The starting design is a nanobody that lies across the strands of its target, proteasome assembly chaperone 3.

Target sequence: MAGQTVKTRQTAAIIEGTHTEVFCSAYQDRIFLIVSQFEKIGTLVSVNRMSPTESSSKREAQTFNTRILMGSDKEIWHVYAKQIGALINKHASKPVLLGIALKKHSPQILQQILKLLETNRVW

Starting nanobody: QVQLQESGGGSVQAGGSLRLSCVASGSTKGFFLMDWYRQAPGKQRELVAGILNVGIAMYGDFVKGRFTISRDNAKNTVYLQMDSLKPEDTAVYYCAAGSLSSRLIEPNYWGHGTQVTVSS

Co-folded model of the target and the binder:
């Protein structure tokens, strides 16, 4: 057995002037991911890839179901979760469990988060 | 003063079962994530399973349905049911917990471990 059986990574960056921590854990059955600017989990979102049999049979595009498990149900967290799901799905076909706690949000902040995740991926 | 106390370790023949328990005390905020880790001699400590306060369980690669993590929030207890044990499961098993302030990769609190020995 080589090293850890669950790959983990913790890193931090300044995004638009705000200290941002990222925790990534790759479990057998899912990716657990925290993106936080508050030292908190924030909003917990479940992200699952829709299969052709689970989605409407009329539109079979790659899409993700997102559900808020804990925290504030804001449309923006669904948007972030779907983008992060798409990034991860480029490399791993696993559900994602996302904790997100941001002080502010913008397309620029999302792009920097995606870049940080990709350079520190454990999937 | 958070304390984690493991119990339920011991010796068992291959194919057997054990159930580990870990009782947590001393926290008024509750634990967002409770984990089991294990470490065999000369090896790195590895994550076995974790369970969130909302009941979602997550498992390490080697588990393959043989182990089941669960928790009883009323008793502040997390369990690891280990079935179909193999000699390579021999290790010290550690309970770990993280507070709501998200140091999930580095658990804030650790038990002192319980030995599991599986003989062929």
């Amino acid at each position: 057995m080589a090293g850890q059986t669950v790959k983990t990574r913790q890193t931090a960056a300044i995004i638009e002037g705000t200290h941002t921590e990222v925790f990534c854990s790759a479990y057998q059955d899912r990716i657990f991911l925290i993106v936080s600017q508050f030292e908190k989990i924030g909003t917990l979102v479940s992200v699952n890839r829709m299969s052709p049999t689970e989605s409407s049979s009329k539109r079979e595009a790659q899409t993700f179901n997102t559900r808020i498990l804990m925290g504030s149900d804001k449309e923006i967290w669904h948007v972030y979760a779907k983008q992060i799901g798409a990034l991860i799905n480029k490399h791993a076909s696993k559900p994602v469990l996302l904790g997100i706690a941001l002080k502010k949000h913008s397309p620029q902040i999302l792009q920097q988060i995606l870049k940080l995740l990709e350079t520190n991926r454990v999937w | 003063q958070v304390q984690l106390q493991e119990s339920g370790g011991g010796s068992v023949q291959a194919g057997g079962s054990l159930r580990l328990s870990c009782v947590a005390s001393g926290s008024t905020k509750g634990f967002f994530l409770m984990d089991w880790y294990r470490q065999a001699p000369g090896k790195q400590r590895e994550l076995v399973a974790g369970i969130l306060n909302v009941g979602i369980a997550m498992y390490g690669d080697f588990v393959k349905g043989r182990f089941t993590i669960s928790r009883d929030n009323a008793k502040n207890t997390v369990y690891l049911q280990m079935d179909s044990l193999k000699p390579e499961d021999t290790a010290v098993y550690y309970c770990a917990a993280g507070s709501l302030s998200s140091r999930l990769i580095e658990p804030n609190y650790w038990g002192h471990g319980t030995q599991v020995t599986v003989s062929s």

Numbering runs sequentially along each chain, and residues are the binder's unless marked as the target's. In CDR1, Phe32 rests on target Phe32, Ile41 and Met70. In CDR2, Leu52, Ile56 and Met58 cover target Tyr27, Arg30, Phe32 and Leu97, while Tyr59 pairs backbones with target Gln28. CDR3 reaches target Phe23, Ile34, Lys40 and Ile41.

All structures and binding effects here are computed, not measured. Each variant is built from and compared with the best design so far, called the reference.

Problem: Is changing Leu52 to Asn and Arg103 to Tyr likely to hurt binding?

Solution: Yes, predicted binding worsens, and the reference stays. Leu52 sits against target Phe32 and Leu97, while Arg103 in CDR3 only grazes target Gln10 and Glu21. The variant cannot be placed reliably. A polar amide may suit that greasy patch poorly, but either edit could be responsible.

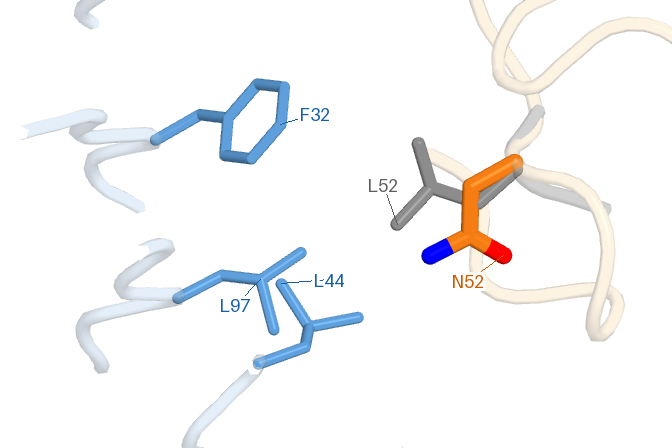
Leu52 to Asn, overlaid on the reference pose, with the old side chain gray, the new orange, and target Phe32, Leu44 and Leu97 blue. In every panel, a dashed line is a polar contact in that particular model; the text follows the consensus of the predictions, so the two can differ.

Problem: Is Ala57 to Pro with Ser102 to Pro beneficial, detrimental or neutral?

Solution: Neutral in the prediction, so neither is kept. Position 57 in CDR2 skims target Asp29 and Arg30 either way. Position 102 in CDR3 shifts from target Lys40 to Glu39, and Asp61 picks up target Gln4, apparently without net benefit.

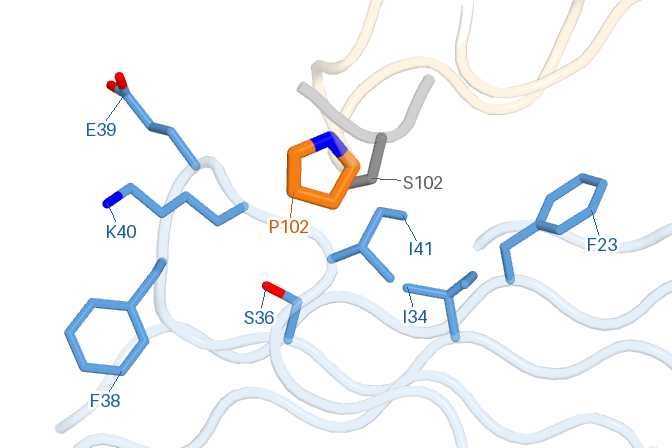
Ser102 to Pro, with target residues including Glu39, Lys40 and Ile41.

Problem: Does Glu106 to Phe help or hurt?

Solution: It helps predicted binding, and this variant becomes the reference. The CDR3 glutamate hardly reaches target Gln10. Phenylalanine makes a backbone hydrogen bond there and settles against target Phe23 and Ile34, a nonpolar surface that probably prefers a ring to a charge. Leu104 also bonds to target Gln10 and Leu100 meets target Ile41, though Ile105 leaves target Phe23.

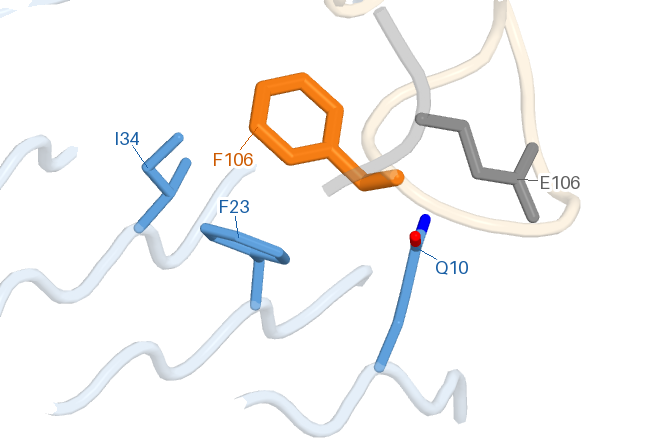
Glu106 to Phe, with target Gln10, Phe23 and Ile34.

Problem: Would Tyr59 to Phe with Ser101 to His weaken the interaction?

Solution: No, it is expected to stay about the same, and the reference stands. Phe59 retains the backbone hydrogen bonds to target Gln28 and Asp29, suggesting the hydroxyl is dispensable. In CDR3, Ser101 merely brushes target Glu39, and histidine finds no lasting partner.

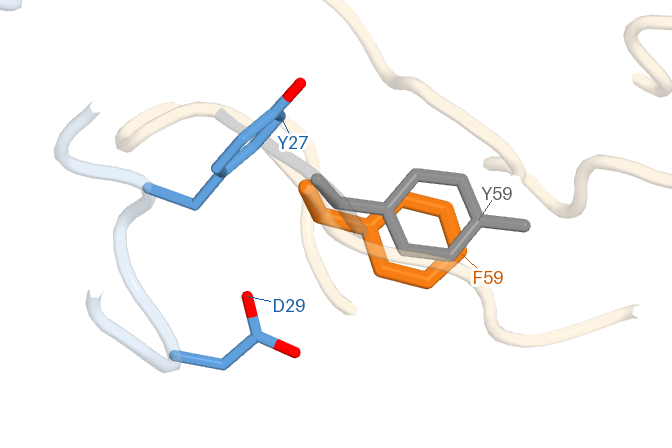
Tyr59 to Phe, with target Tyr27 and Asp29.

Problem: Which label fits Leu52 to Val: beneficial, detrimental or neutral?

Solution: Beneficial, as modelled, and the edit is kept. In the current reference, leucine touches target Phe32 and Leu44. Valine touches target Phe32 and Leu97, and Ile56 gains target Arg30, although Leu104 loses its bond to target Gln10. A shorter side chain that is still hydrophobic may let CDR2 sit more snugly.

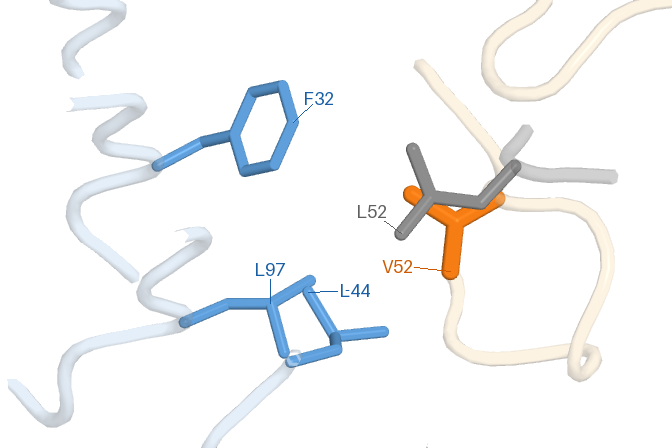
Leu52 to Val, with target Phe32, Leu44 and Leu97.

Problem: Does Tyr59 to Asp help or hurt?

Solution: It hurts computed binding and is dropped. The backbone bonds to target Gln28 and Asp29 survive, but a negative charge now sits near that target aspartate. Repulsion, loss of the ring, or both may outweigh the contacts gained by Val54, Leu100 and Arg103.

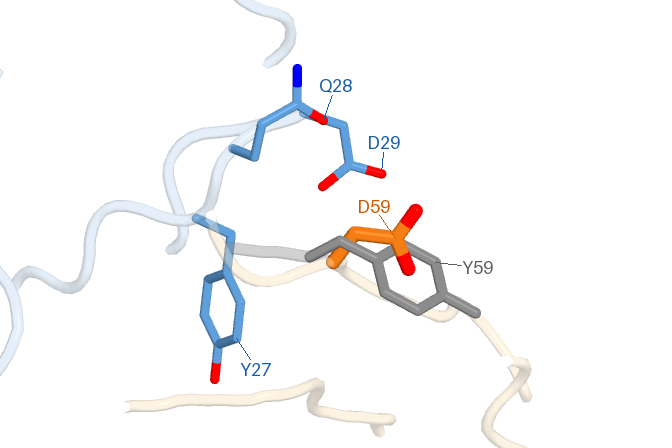
Tyr59 to Asp, with target Tyr27, Gln28 and Asp29.

Problem: Is Ile56 to Val with Leu100 to Phe likely to harm binding?

Solution: No, the pair is predicted to help, and both carry forward. Val56 keeps target Arg30 and Leu97 while giving up target Leu69. In CDR3, Leu100 meets only target Ile41, whereas phenylalanine also spreads over target Ile34, Glu39 and Lys40. Leu104 regains its bond to target Gln10. The broader ring is a plausible contributor, but neither edit is tested alone.

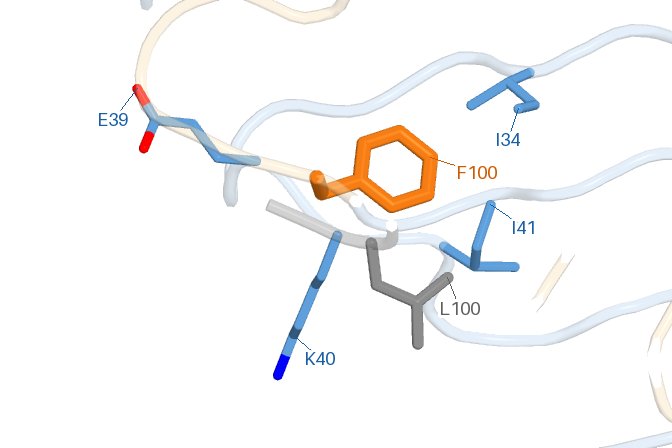
Leu100 to Phe, with target Ile34, Glu39, Lys40 and Ile41.

Problem: Is Gly50 to Phe beneficial, detrimental or neutral?

Solution: Strongly detrimental in the prediction, so glycine stays. This CDR2 residue lies just within reach of target Tyr27. With phenylalanine, no dependable arrangement of the complex emerges. There may be no room for a ring, though there are no trustworthy contacts to confirm that.

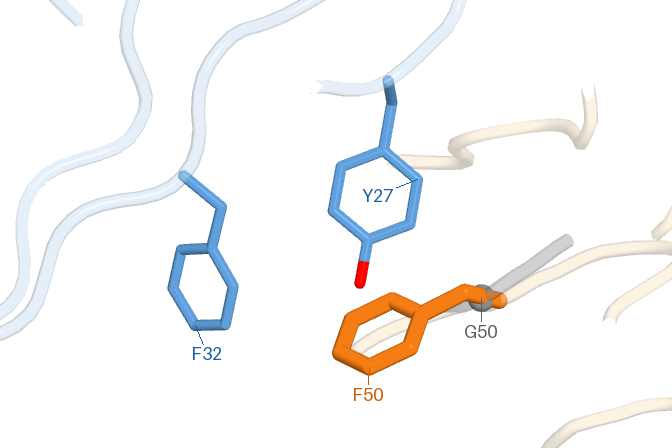
Gly50 to Phe, with target Tyr27 and Phe32.

Problem: Does Tyr59 to Glu strengthen or weaken binding?

Solution: It weakens predicted binding, and the reference is unchanged. Glutamate preserves the backbone bonds and still leans on target Asp29, but brings a like charge close to it. As with aspartate, an acid seems a poor substitute for the ring.

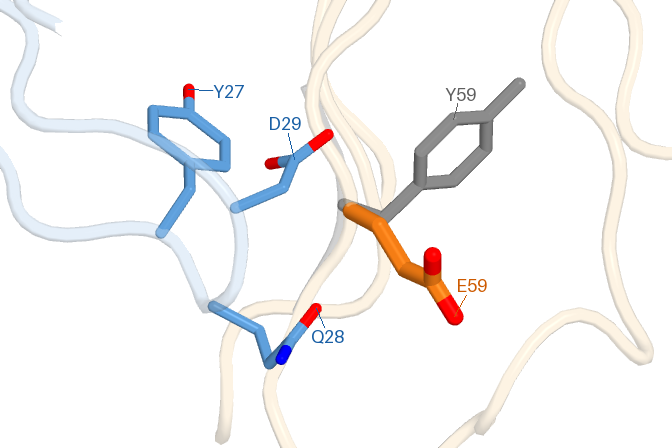
Tyr59 to Glu, with target Tyr27, Gln28 and Asp29.

Problem: Would Leu33 to Trp with Ser101 to Tyr hurt the interaction?

Solution: Yes, the computed loss is large, and both are discarded. Leu33 in CDR1 lightly touches target Phe32, while tryptophan presses on target Phe32, Ile34 and Ile41. Position 101 stays at the fringe of target Glu39. Ile105 and Phe106 gain contacts, but Phe100 loses target Ile34 and Leu104 its bond to target Gln10. Tryptophan may crowd CDR3, though the tyrosine could share the blame.

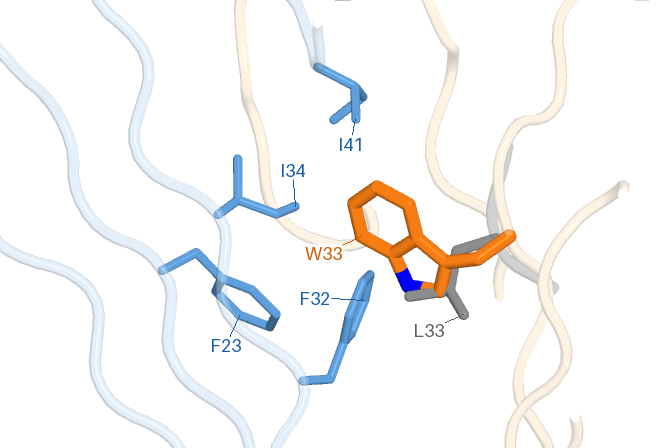
Leu33 to Trp, with target Phe23, Phe32, Ile34 and Ile41.

Problem: Is changing the binder's Phe32 to Ile beneficial, detrimental or neutral?

Solution: Neutral, as modelled, and phenylalanine stays. The ring contacts target Phe32, Ile41, Leu44 and Met70, of which isoleucine retains only Ile41. The contacts do not explain why this costs so little.

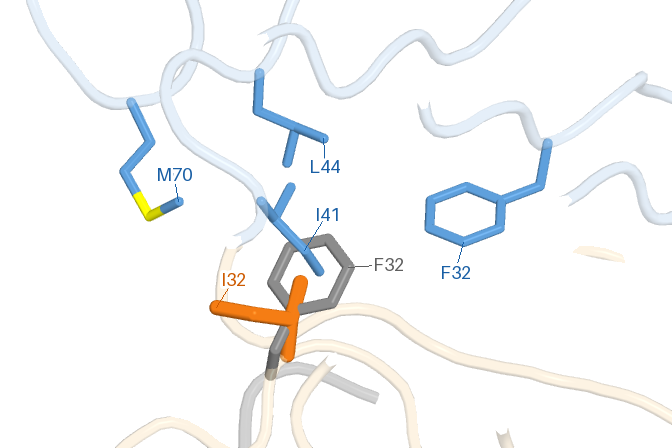
Binder Phe32 to Ile, with target Phe32, Ile41, Leu44 and Met70.

Problem: Does Val54 to Leu with Tyr59 to Gln help or hurt?

Solution: It hurts predicted binding, so neither is kept. In CDR2, Val54 touches target Leu69, and leucine adds target Leu44 and Met70. Gln59 keeps the backbone bonds but no longer nestles against target Asp29, and Val56 loses target Arg30. Glutamine is uncharged, so the missing ring may matter in itself, although extra bulk at 54 is another candidate.

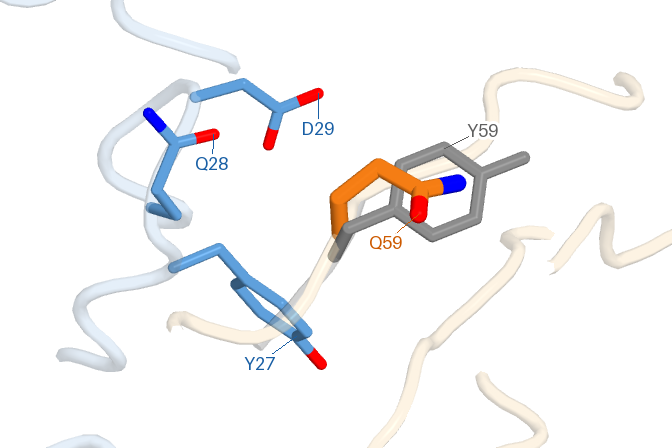
Tyr59 to Gln, with target Tyr27, Gln28 and Asp29.

Problem: Is Val54 to Trp with Ser102 to Asn likely to weaken binding?

Solution: Yes, predicted binding falls sharply, and the reference holds. Tryptophan trades target Leu69 for target Ile41, Leu44 and Met70, where the binder's Phe32 already rests. That ring shifts from target Leu44 to Ile34, and Val56 loses target Arg30, which suggests crowding. Asn102 may also contribute, as it loses serine's faint contact with target Glu21.

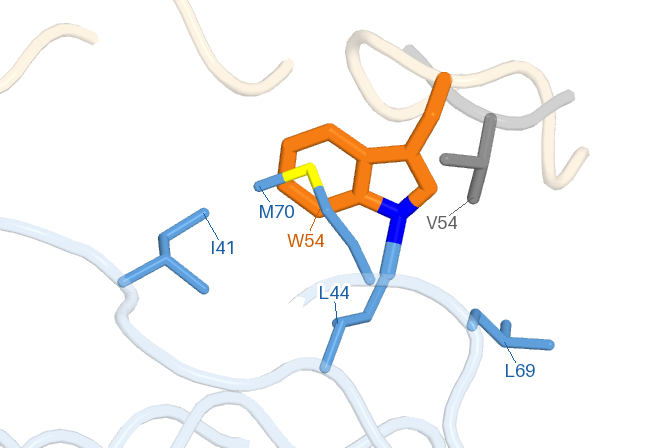
Val54 to Trp, with target Ile41, Leu44, Leu69 and Met70.

Problem: Together, are Ala57 to Pro, Ile105 to Pro and Phe106 to Tyr beneficial, detrimental or neutral?

Solution: Beneficial in the prediction, and all three enter the reference. Both prolines, like the residues they replace, make only glancing contact. Tyr106 stays on target Phe23 and makes a backbone hydrogen bond to target Gln10. Ser101 now bonds to target Gln10 too, and Ser102 to target Glu21. Proline restricts the backbone and may help shape CDR3, but no single edit can claim the gain.

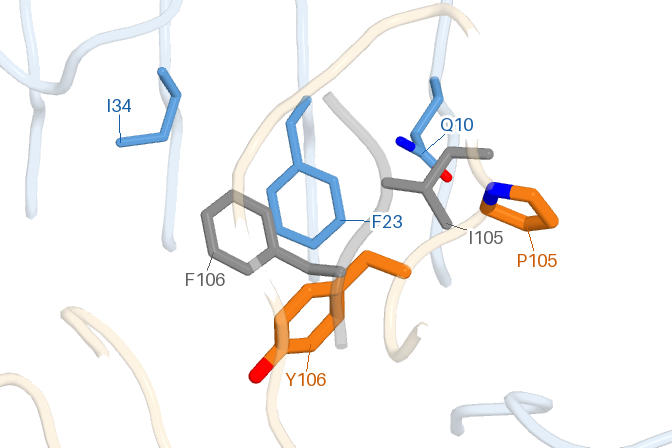
Phe106 to Tyr and Ile105 to Pro, with target Gln10, Phe23 and Ile34.

Problem: Does Leu104 to Lys with Tyr106 to Phe help or hurt?

Solution: Neither, as computed, so the reference stays. Both positions keep their backbone bonds to target Gln10. Phe106 adds target Phe32 and Ile34, perhaps offsetting the loss of Phe100's contact with target Phe23 and of backbone bonds from Ser101 and Ser102. Either ring seems acceptable at 106.

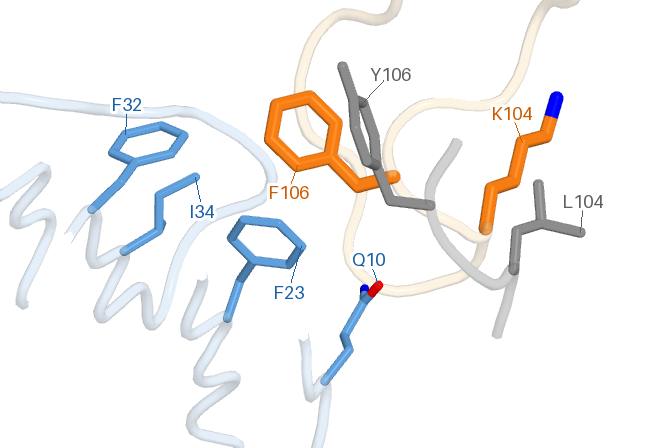
Tyr106 to Phe and Leu104 to Lys, with target Gln10, Phe23, Phe32 and Ile34.

Problem: Would Pro57 to Val, Pro105 to Gln and Tyr106 to Val hurt the interaction?

Solution: Yes, predicted binding is far worse, and none is kept. The edited positions hold similar contacts, but Phe100 leaves target Phe23, Phe32 leaves target Met70, and framework Leu47 leaves target Val6. New contacts, including a salt bridge from Asp61 to target Lys7, do not compensate. Removing the ring and both prolines may alter how the whole nanobody sits.

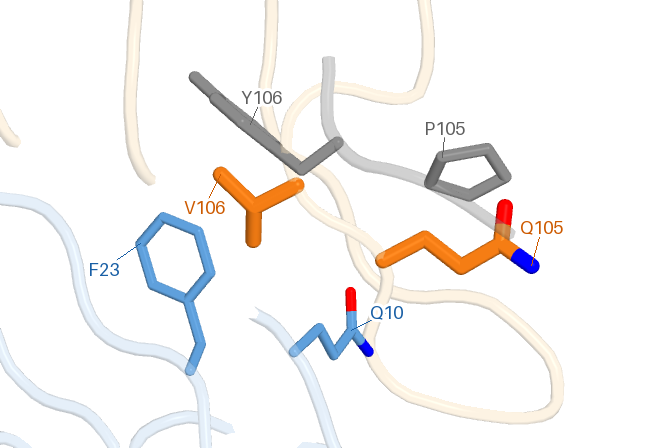
Tyr106 to Val and Pro105 to Gln, with target Gln10 and Phe23.

The best design overall carries Leu52 to Val, Ile56 to Val, Ala57 to Pro, Leu100 to Phe, Ile105 to Pro and Glu106 to Tyr. Its predicted binding is far better than the starting design's, and its interface is modelled with confidence.

Final nanobody: QVQLQESGGGSVQAGGSLRLSCVASGSTKGFFLMDWYRQAPGKQRELVAGIVNVGVPMYGDFVKGRFTISRDNAKNTVYLQMDSLKPEDTAVYYCAAGSFSSRLPYPNYWGHGTQVTVSS

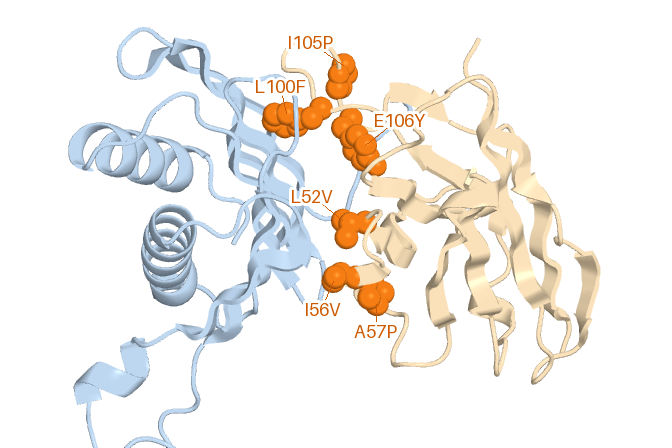
The final complex, with the target pale blue, the binder pale orange, and side chains that differ from the start as orange spheres.

Against this target, the predictions favor aromatic side chains at binder positions 100 and 106, over target Phe23 and Ile34, in a CDR3 that hydrogen bonds to target Gln10 and Glu21. In CDR2 they favor compact hydrophobic residues at 52, 54 and 56, which join Met58 in covering the surface around target Phe32, Leu69 and Leu97. Position 59 does best with Tyr or Phe, its backbone bonded to target Gln28 and Asp29. Prolines at 57 and 105 fit, though their separate value is unresolved.

The predictions argue against an acid at 59 or a large ring at 50. Less certainly, because these edits come in combinations, they also disfavor a polar residue at 52, extra bulk at 33 or 54, and a small side chain at 106.